# A nanobody against a CENP-V/GFA domain protein

The starting design is a nanobody that sits across several strands and neighbouring loops of a CENP-V/GFA domain-containing protein from Sphingomonadales. Both the structures and the outcomes here come from computation, not from experiment.

Target sequence: MTSRIAHCHCRQLQITTSGEPYAVVMCHCRGCQQRTGAPFGVGAYFKLSDYKIAGKSNPYVRTGASGSPFENRFCPDCGTTVYWLTPFHPDGIGIATGCFEGDDLPAPSRSVWESERHQWVDVPAKDRWLEGRGGAKVAE

Starting nanobody: EVQLVESGGGLVQPGRSLTLSCAASGFTSDPIKMGWYRQAPGKQRELVAAIVLGYPSYADSVKGRFTISRDNAKNSIYLQMNSLRPEDTALYYCAALDSDPLFLYWGQGTQVTVSS

Co-folded model of the target and the binder:
């Protein structure tokens, strides 16, 4: 059984996960760009049964590119957004991959909102979408 | 103390309807998520329907047949189950996700049996 720790910069907010994420998703939408300050975001998704959280977090609710809400949870002391909840993953929690210690998370299996992808960003995932899932796919 | 109490289960014939209810108490603020899971014998517990941040979501196997709703005045959620099939037979659990700390609470479950 694999155990991993994700945390904010100051370590006040921590998440211990067990097992593997059921999805690792690269997202190019403007909201994820603004959340990260980088040209994309990457989230690892775990079932609600597969983690323990310690520390305090504050909410910031935003509207995602598809119109559904995301509740980002950030450390009130250092500002790092560590995890989020969304109706798109009703049985899961999204954890920012950059918050994990180590480098042994699986590579992204899915890439979404590539209509907003910066042209210099390479995508390692094979399941690629111009918008959300169910929309137009990126040509191979 | 948080409590979730399910009701409304029973034995019904295929094609009929049931309404499940879940009364919630002991929360100091509204849970981020409330929903229904089910577990058939020998199977893993699976999500059936949930309201997350005010938005309903459904498992593919129940879309168009089941409807989740929430009554904030009574701190209750409901699952309207129409066109029931033998495959819907399971123990149905109410679940609620609190945010501080982030914790998933469970009810005791109510049995739904669909048999001809």

Numbering runs sequentially along each chain, without an antibody scheme. The nanobody's I32 and L97 rest on target L85, while L102 in CDR3 reaches target Y51, I53 and Y83. CDR2 covers three target prolines, P69, P87 and P90. Binder K33 and the framework residues Y37 and L47 meet the target loop carrying P90 and D91.

Each mutant is built on and compared with the reference, the best design so far.

## CDR2 on the prolines, CDR3 on the strands

The first mutant combines Y55->I and L104->D. Binder Y55 lies against target P69 and P87, and L104 grazes target L48. It ranks far lower, with no reliable pose. Losing a ring against the prolines or putting a charge beside leucine could each be costly.

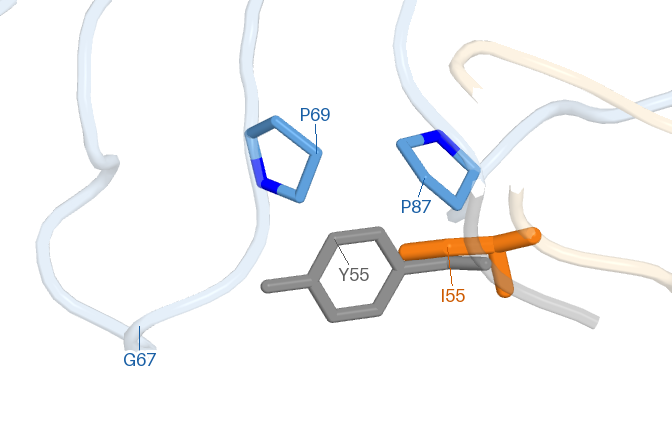
Y55->I near target G67, P69 and P87, with the old side chain gray, the new one orange and target residues blue. Here and below, any dashes link polar atoms that lie close in one sampled model; a bond that most other predictions lack is treated as absent in the text.

Next come A50->I, S57->F and L102->F. Binder A50 and S57 adjoin target P90, S57 also hydrogen bonds to the target's P87 backbone, and L102 rests on the strands. The predicted effect is strongly negative, and the binder's placement becomes uncertain. All three side chains grow, so crowding is plausible.

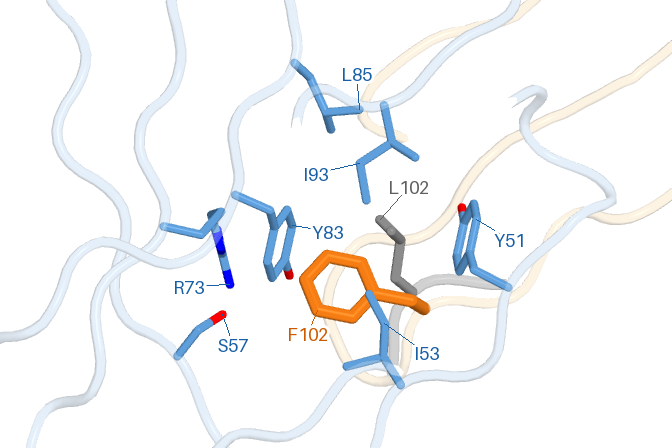
L102->F, laid onto the reference pose, near target Y51, I53 and Y83.

L53->V, S99->E and L102->R alter a leucine on target P69 and E71, a serine brushing target R73, and the leucine beside target Y83. Together they are predicted to impair binding severely. No convincing complex forms in the model, perhaps because arginine brings charge into a largely hydrophobic patch.

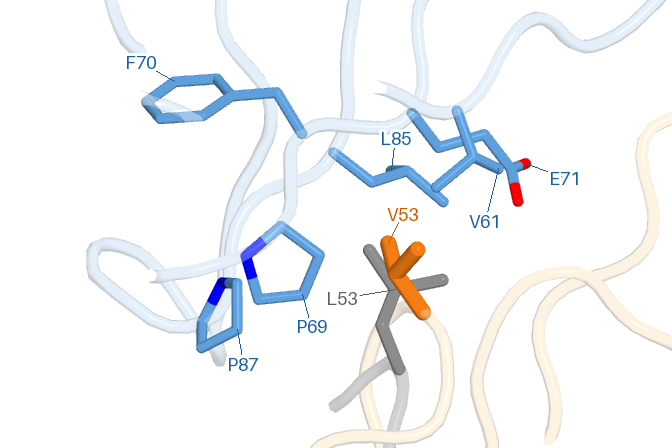
L53->V beside target P69, F70 and E71.

Y55->M with L97->W replaces the ring on the target prolines and the leucine spanning target L48 and L85. This mutant ranks far below the reference and cannot be placed reliably. Tryptophan may be too large there, though the pair cannot establish that.

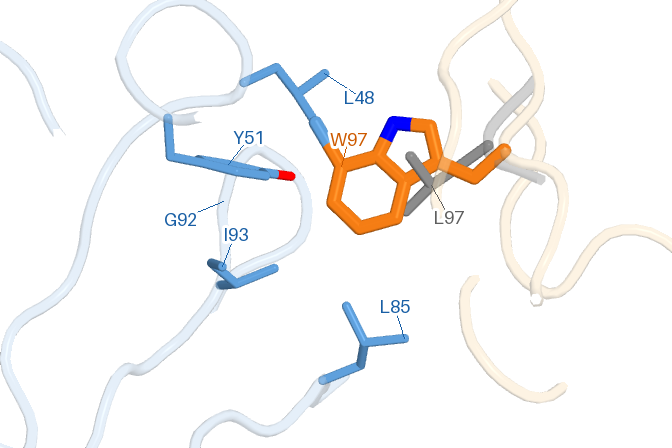
L97->W among target L48, Y51, L85 and I93.

L102->Y alone changes the contact with target Y51, I53 and Y83. Its predicted effect is sharply negative. This background evidently tolerates the tyrosine poorly, but without a dependable pose the contacts cannot say why.

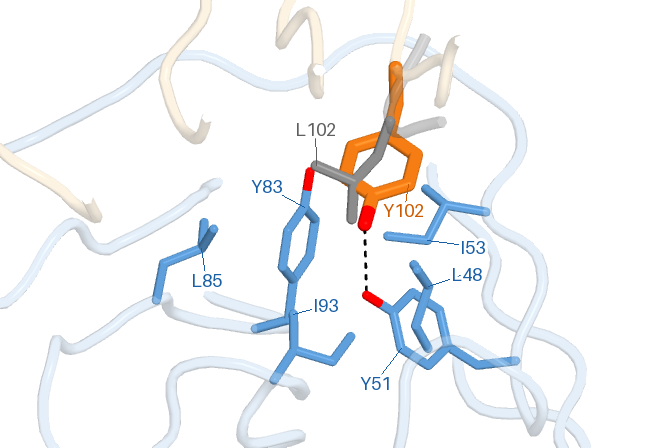
L102->Y near target Y51, I53 and Y83.

V52->Y, L97->K and L102->I involve the valine on target P87 and P90, the leucine on target L48 and L85, and again the leucine beside target Y83. The combination ranks much lower, leaving the binding mode unresolved. A lysine between two target leucines is one plausible liability.

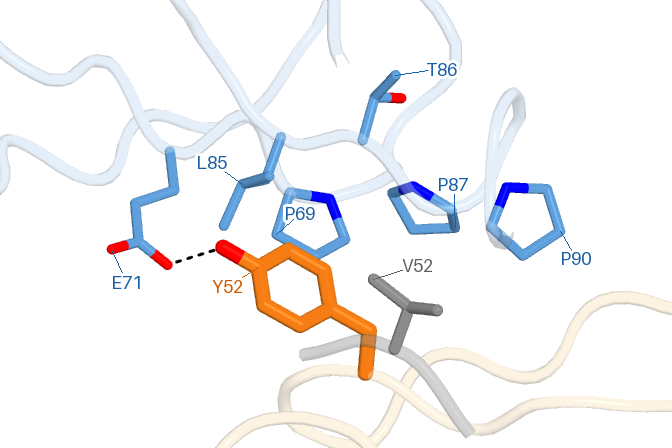
V52->Y near target L85, P87 and P90.

F103->E replaces a ring that has no lasting contact with the target. The ranking is essentially unchanged. Glutamate finds no steady partner either, and the starting design remains the reference.

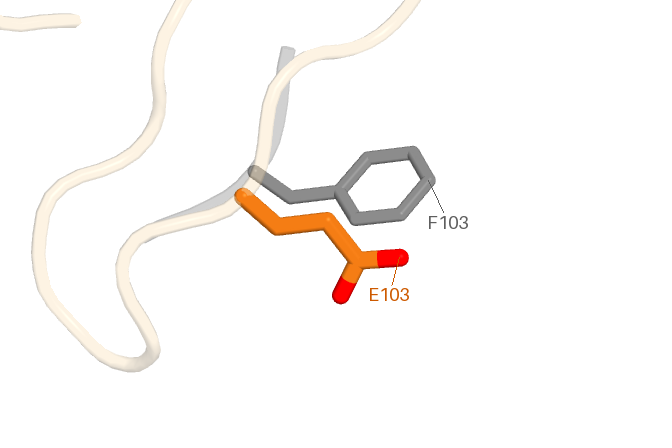
F103->E, with no target residue close enough to draw.

## CDR1 and the surface around target L85

I32->Y and V52->F put rings in place of the isoleucine on target L85 and the valine on target P87 and P90. They are predicted to impair binding. F52 lies against target P69, L85, T86 and P87, but Y32 only skims target P59, E71 and R73. Binder L53 trades target E71 for V61, and K33 loses its contact with target L48 and its salt bridge to D91. The added bulk seems to displace neighbouring contacts.

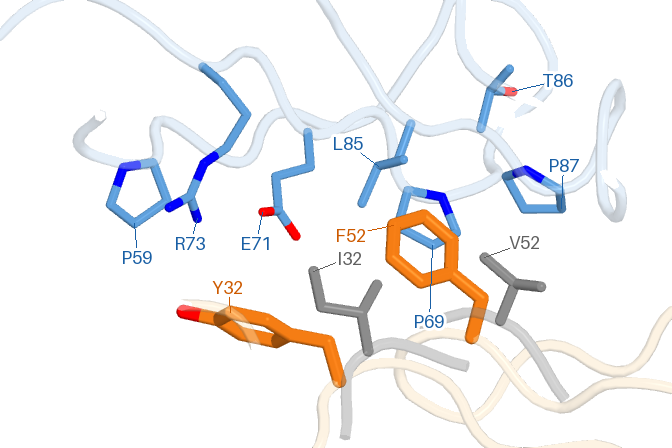
V52->F and I32->Y with target P69, E71, R73, L85 and P87.

K33->Y comes with S99->G. Binder K33 touches target L48, hydrogen bonds to the P90 backbone and pairs with D91, while S99 has only a glancing contact with target R73. The mutant ranks higher and becomes the reference. Y33 gives up the salt bridge but keeps the other interactions and adds packing against target P90. G99 has no steady partner. Elsewhere, binder L53 gains target F70, D100 reaches target K56 and the target's S57 backbone, and L102 loses target Y51 and I53. A ring plausibly suits the space between leucine and proline, though glycine may also help by letting CDR3 resettle.

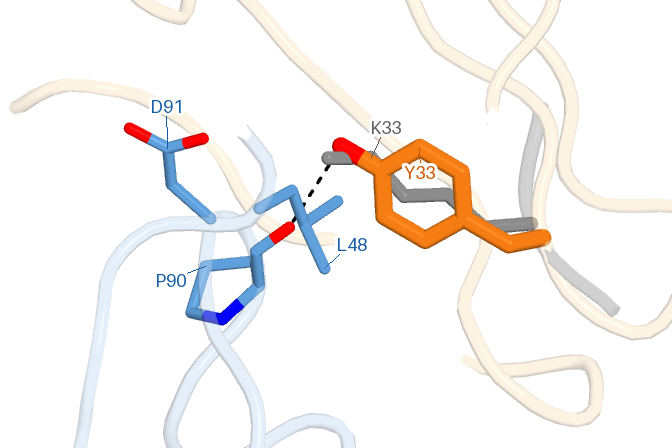
K33->Y beside target L48, P90 and D91.

In this reference, binder I32 contacts target E71 and L85, and L102 contacts target R73 and Y83. The substitutions are I32->V and L102->Y. Their predicted effect is positive, and both are carried forward. V32 stays on target L85. Y102 nestles among target Y51, R73, Y83, L85 and I93, with a hydrogen bond to E71 and a backbone hydrogen bond to Y51. Binder V52 and L53 also reach target L85, and D100 exchanges its recent contacts for a salt bridge with target R73.

The same tyrosine ranks far lower in the starting design, so context matters. The smaller V32, or the earlier changes at 33 and 99, may let the ring settle.

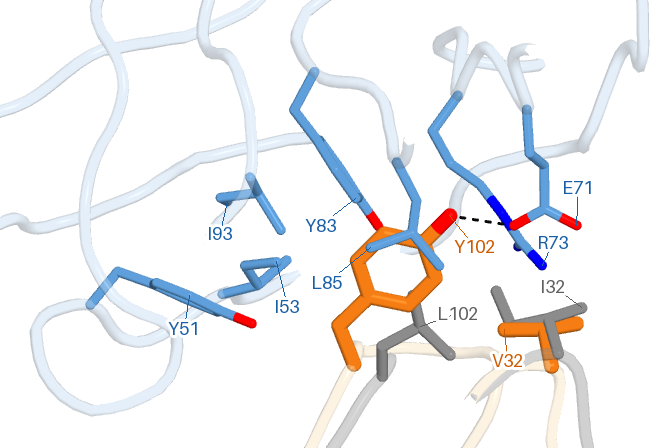
L102->Y and I32->V with target Y51, E71, R73, Y83 and L85.

V32->K and L97->W change two residues resting on target L85, the latter also on target L48. The pair is predicted to impair binding greatly and yields no trustworthy pose. Either charge or bulk could disrupt this compact hydrophobic contact.

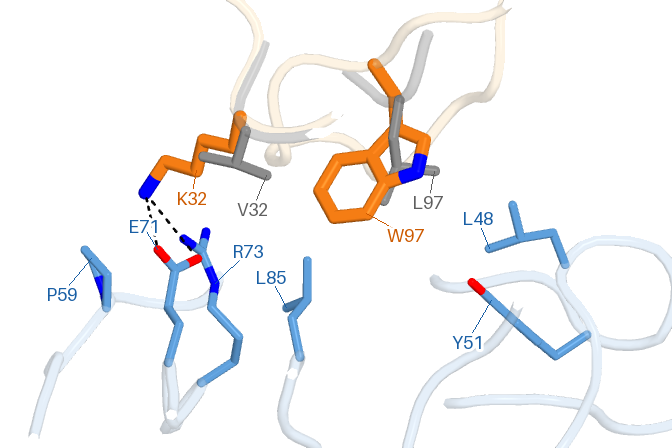
L97->W and V32->K around target L48, E71 and L85.

## CDR3 and the flanking CDR2 contacts

F103->E returns on the current reference, where the phenylalanine still lacks a steady target contact. This time it ranks higher and is kept. E103 makes no stable contact either, so the interface does not explain the gain.

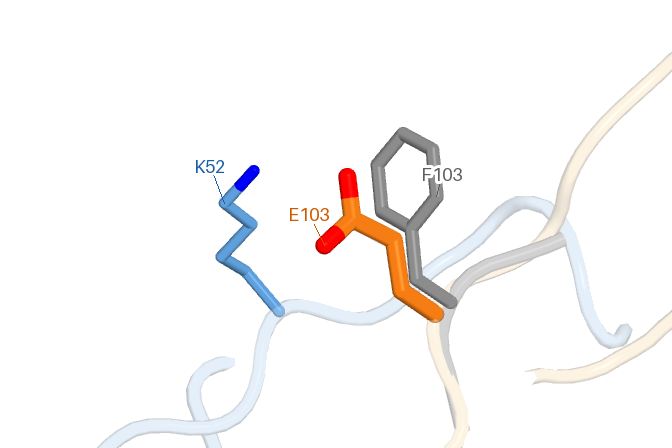
F103->E near target K52.

Y55->L and Y102->G remove two rings, one on target P69 and P87, the other spread across the target strands and bonded to E71. The predicted effect is heavily negative. L55 still covers both prolines, whereas G102 merely brushes target Y51 and Y83, which points to position 102 as the likelier cause.

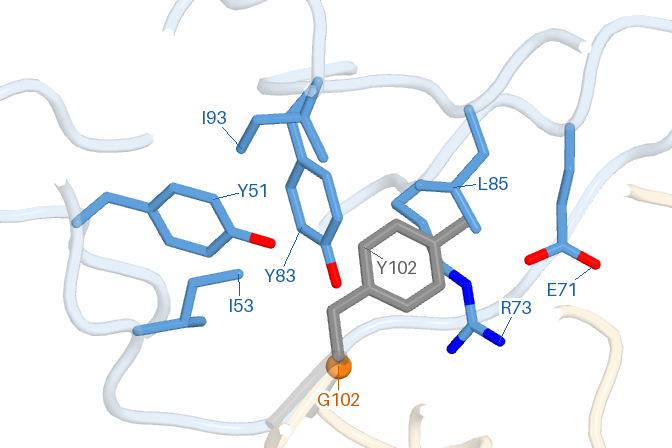
Y102->G among target Y51, E71, R73, Y83 and L85.

Y102->L by itself restores the original residue in place of that tyrosine and its network on the strands. It ranks lower. Leucine makes only faint contacts with target I53, R73, Y83 and L85, and the hydrogen bonds disappear, although binder D100 regains target K56. This isolates the value of Y102 in this background, probably from combining a broad ring with a hydroxyl that can reach target E71.

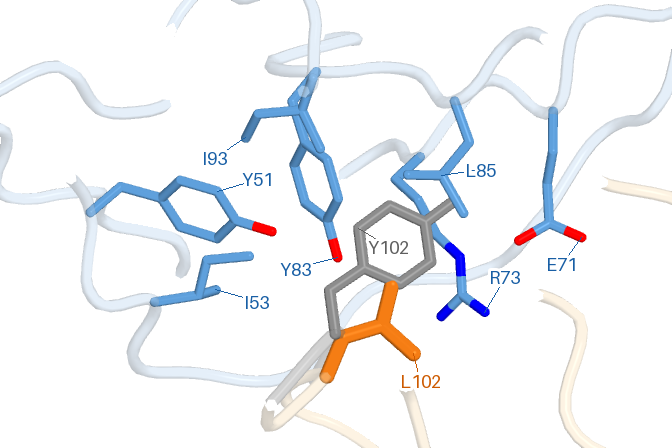
Y102->L with target I53, E71, R73, Y83 and L85.

V52->W, S57->W and L104->V come together. Binder V52 lies on target T86, P87 and P90, binder S57 engages the same two prolines, and L104 now touches target L48 and S49. The mutant ranks far lower, without a credible docked arrangement. Two tryptophans may be more than CDR2 can accommodate so close to the target loop.

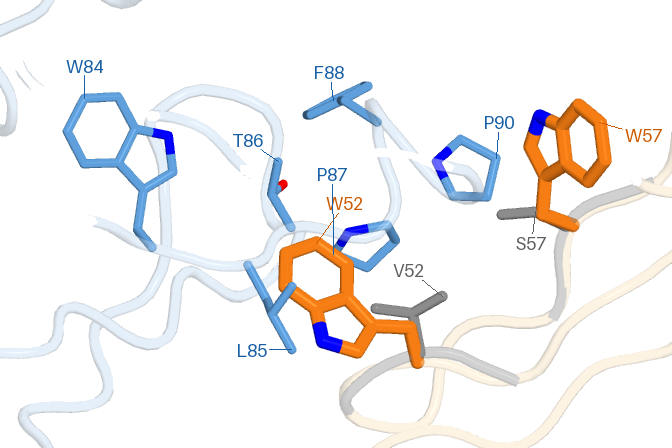
V52->W and S57->W, laid onto the reference pose, near target T86, P87 and P90.

## Around target L48, R73 and the prolines

Y33->W is combined with D100->E and P101->T. Binder Y33 sits between target L48 and P90, D100 by now only grazes target S57 and R73, and P101 leans on target I53. The set is predicted to improve binding and becomes the reference. W33 keeps target L48 and the hydrogen bond to the P90 backbone, while its other packing contact moves from P90 to L85. E100 makes a backbone hydrogen bond to target R73, and T101 scarcely reaches target I53. An indole bridging two leucines is an attractive explanation, but the CDR3 substitutions may contribute too.

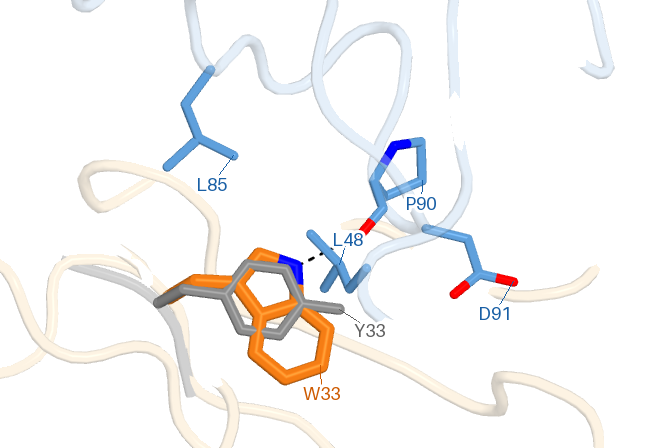
Y33->W with target L48, L85, P90 and D91.

Y55->M alone replaces the ring over target P69 and P87. The predicted effect is about neutral, so tyrosine stays. M55 retains only target P87, suggesting that the P69 contact is dispensable here. This also casts suspicion on L97->W in their earlier pairing, although the background differs.

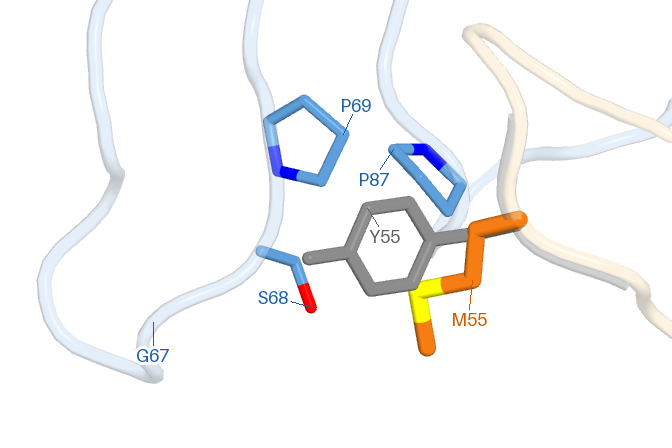
Y55->M beside target G67, S68, P69 and P87.

## The interface as a whole

The best design ranks far higher than the start and has a confidently predicted interface. It carries I32->V, K33->W, S99->G, D100->E, P101->T, L102->Y and F103->E.

Final nanobody: EVQLVESGGGLVQPGRSLTLSCAASGFTSDPVWMGWYRQAPGKQRELVAAIVLGYPSYADSVKGRFTISRDNAKNSIYLQMNSLRPEDTALYYCAALDGETYELYWGQGTQVTVSS

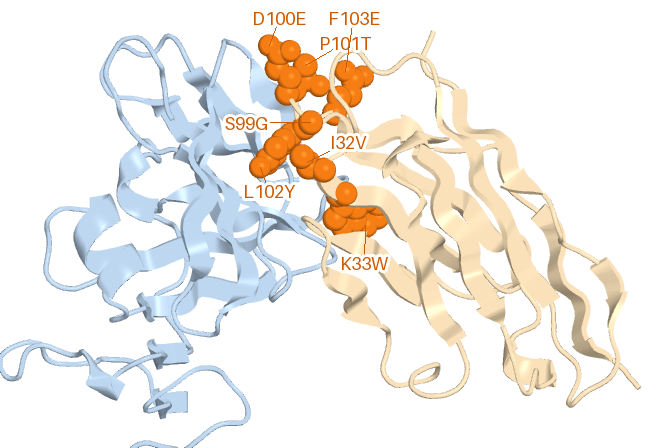
The final complex, with the target pale blue, the binder pale orange and side chains that differ from the start as orange spheres.

The predictions favor a binder that covers target L48 and L85 with hydrophobic side chains and makes hydrogen bonds around them. Binder position 33 suits an aromatic residue that can also bond to the target's P90 backbone. Position 102 favors a tyrosine lying across the strands and reaching target E71, provided its surroundings allow it, as they do in designs with V32, an aromatic 33 and G99. Backbone hydrogen bonds from binder 99 and 100 engage target R73, while framework Y37 and L47, never varied, hold the target loop at D91.

Between these anchors, the favored designs keep modest aliphatic residues at binder 32, 52, 53 and 97 and a small serine at 57. Position 55 accepts tyrosine or methionine against target P87. The predictions argue against removing the ring at 102 once it is seated. On the weaker evidence of combined substitutions, they also disfavor large rings at 32, 52, 57 and 97, and positive charges at 32, 97 and 102.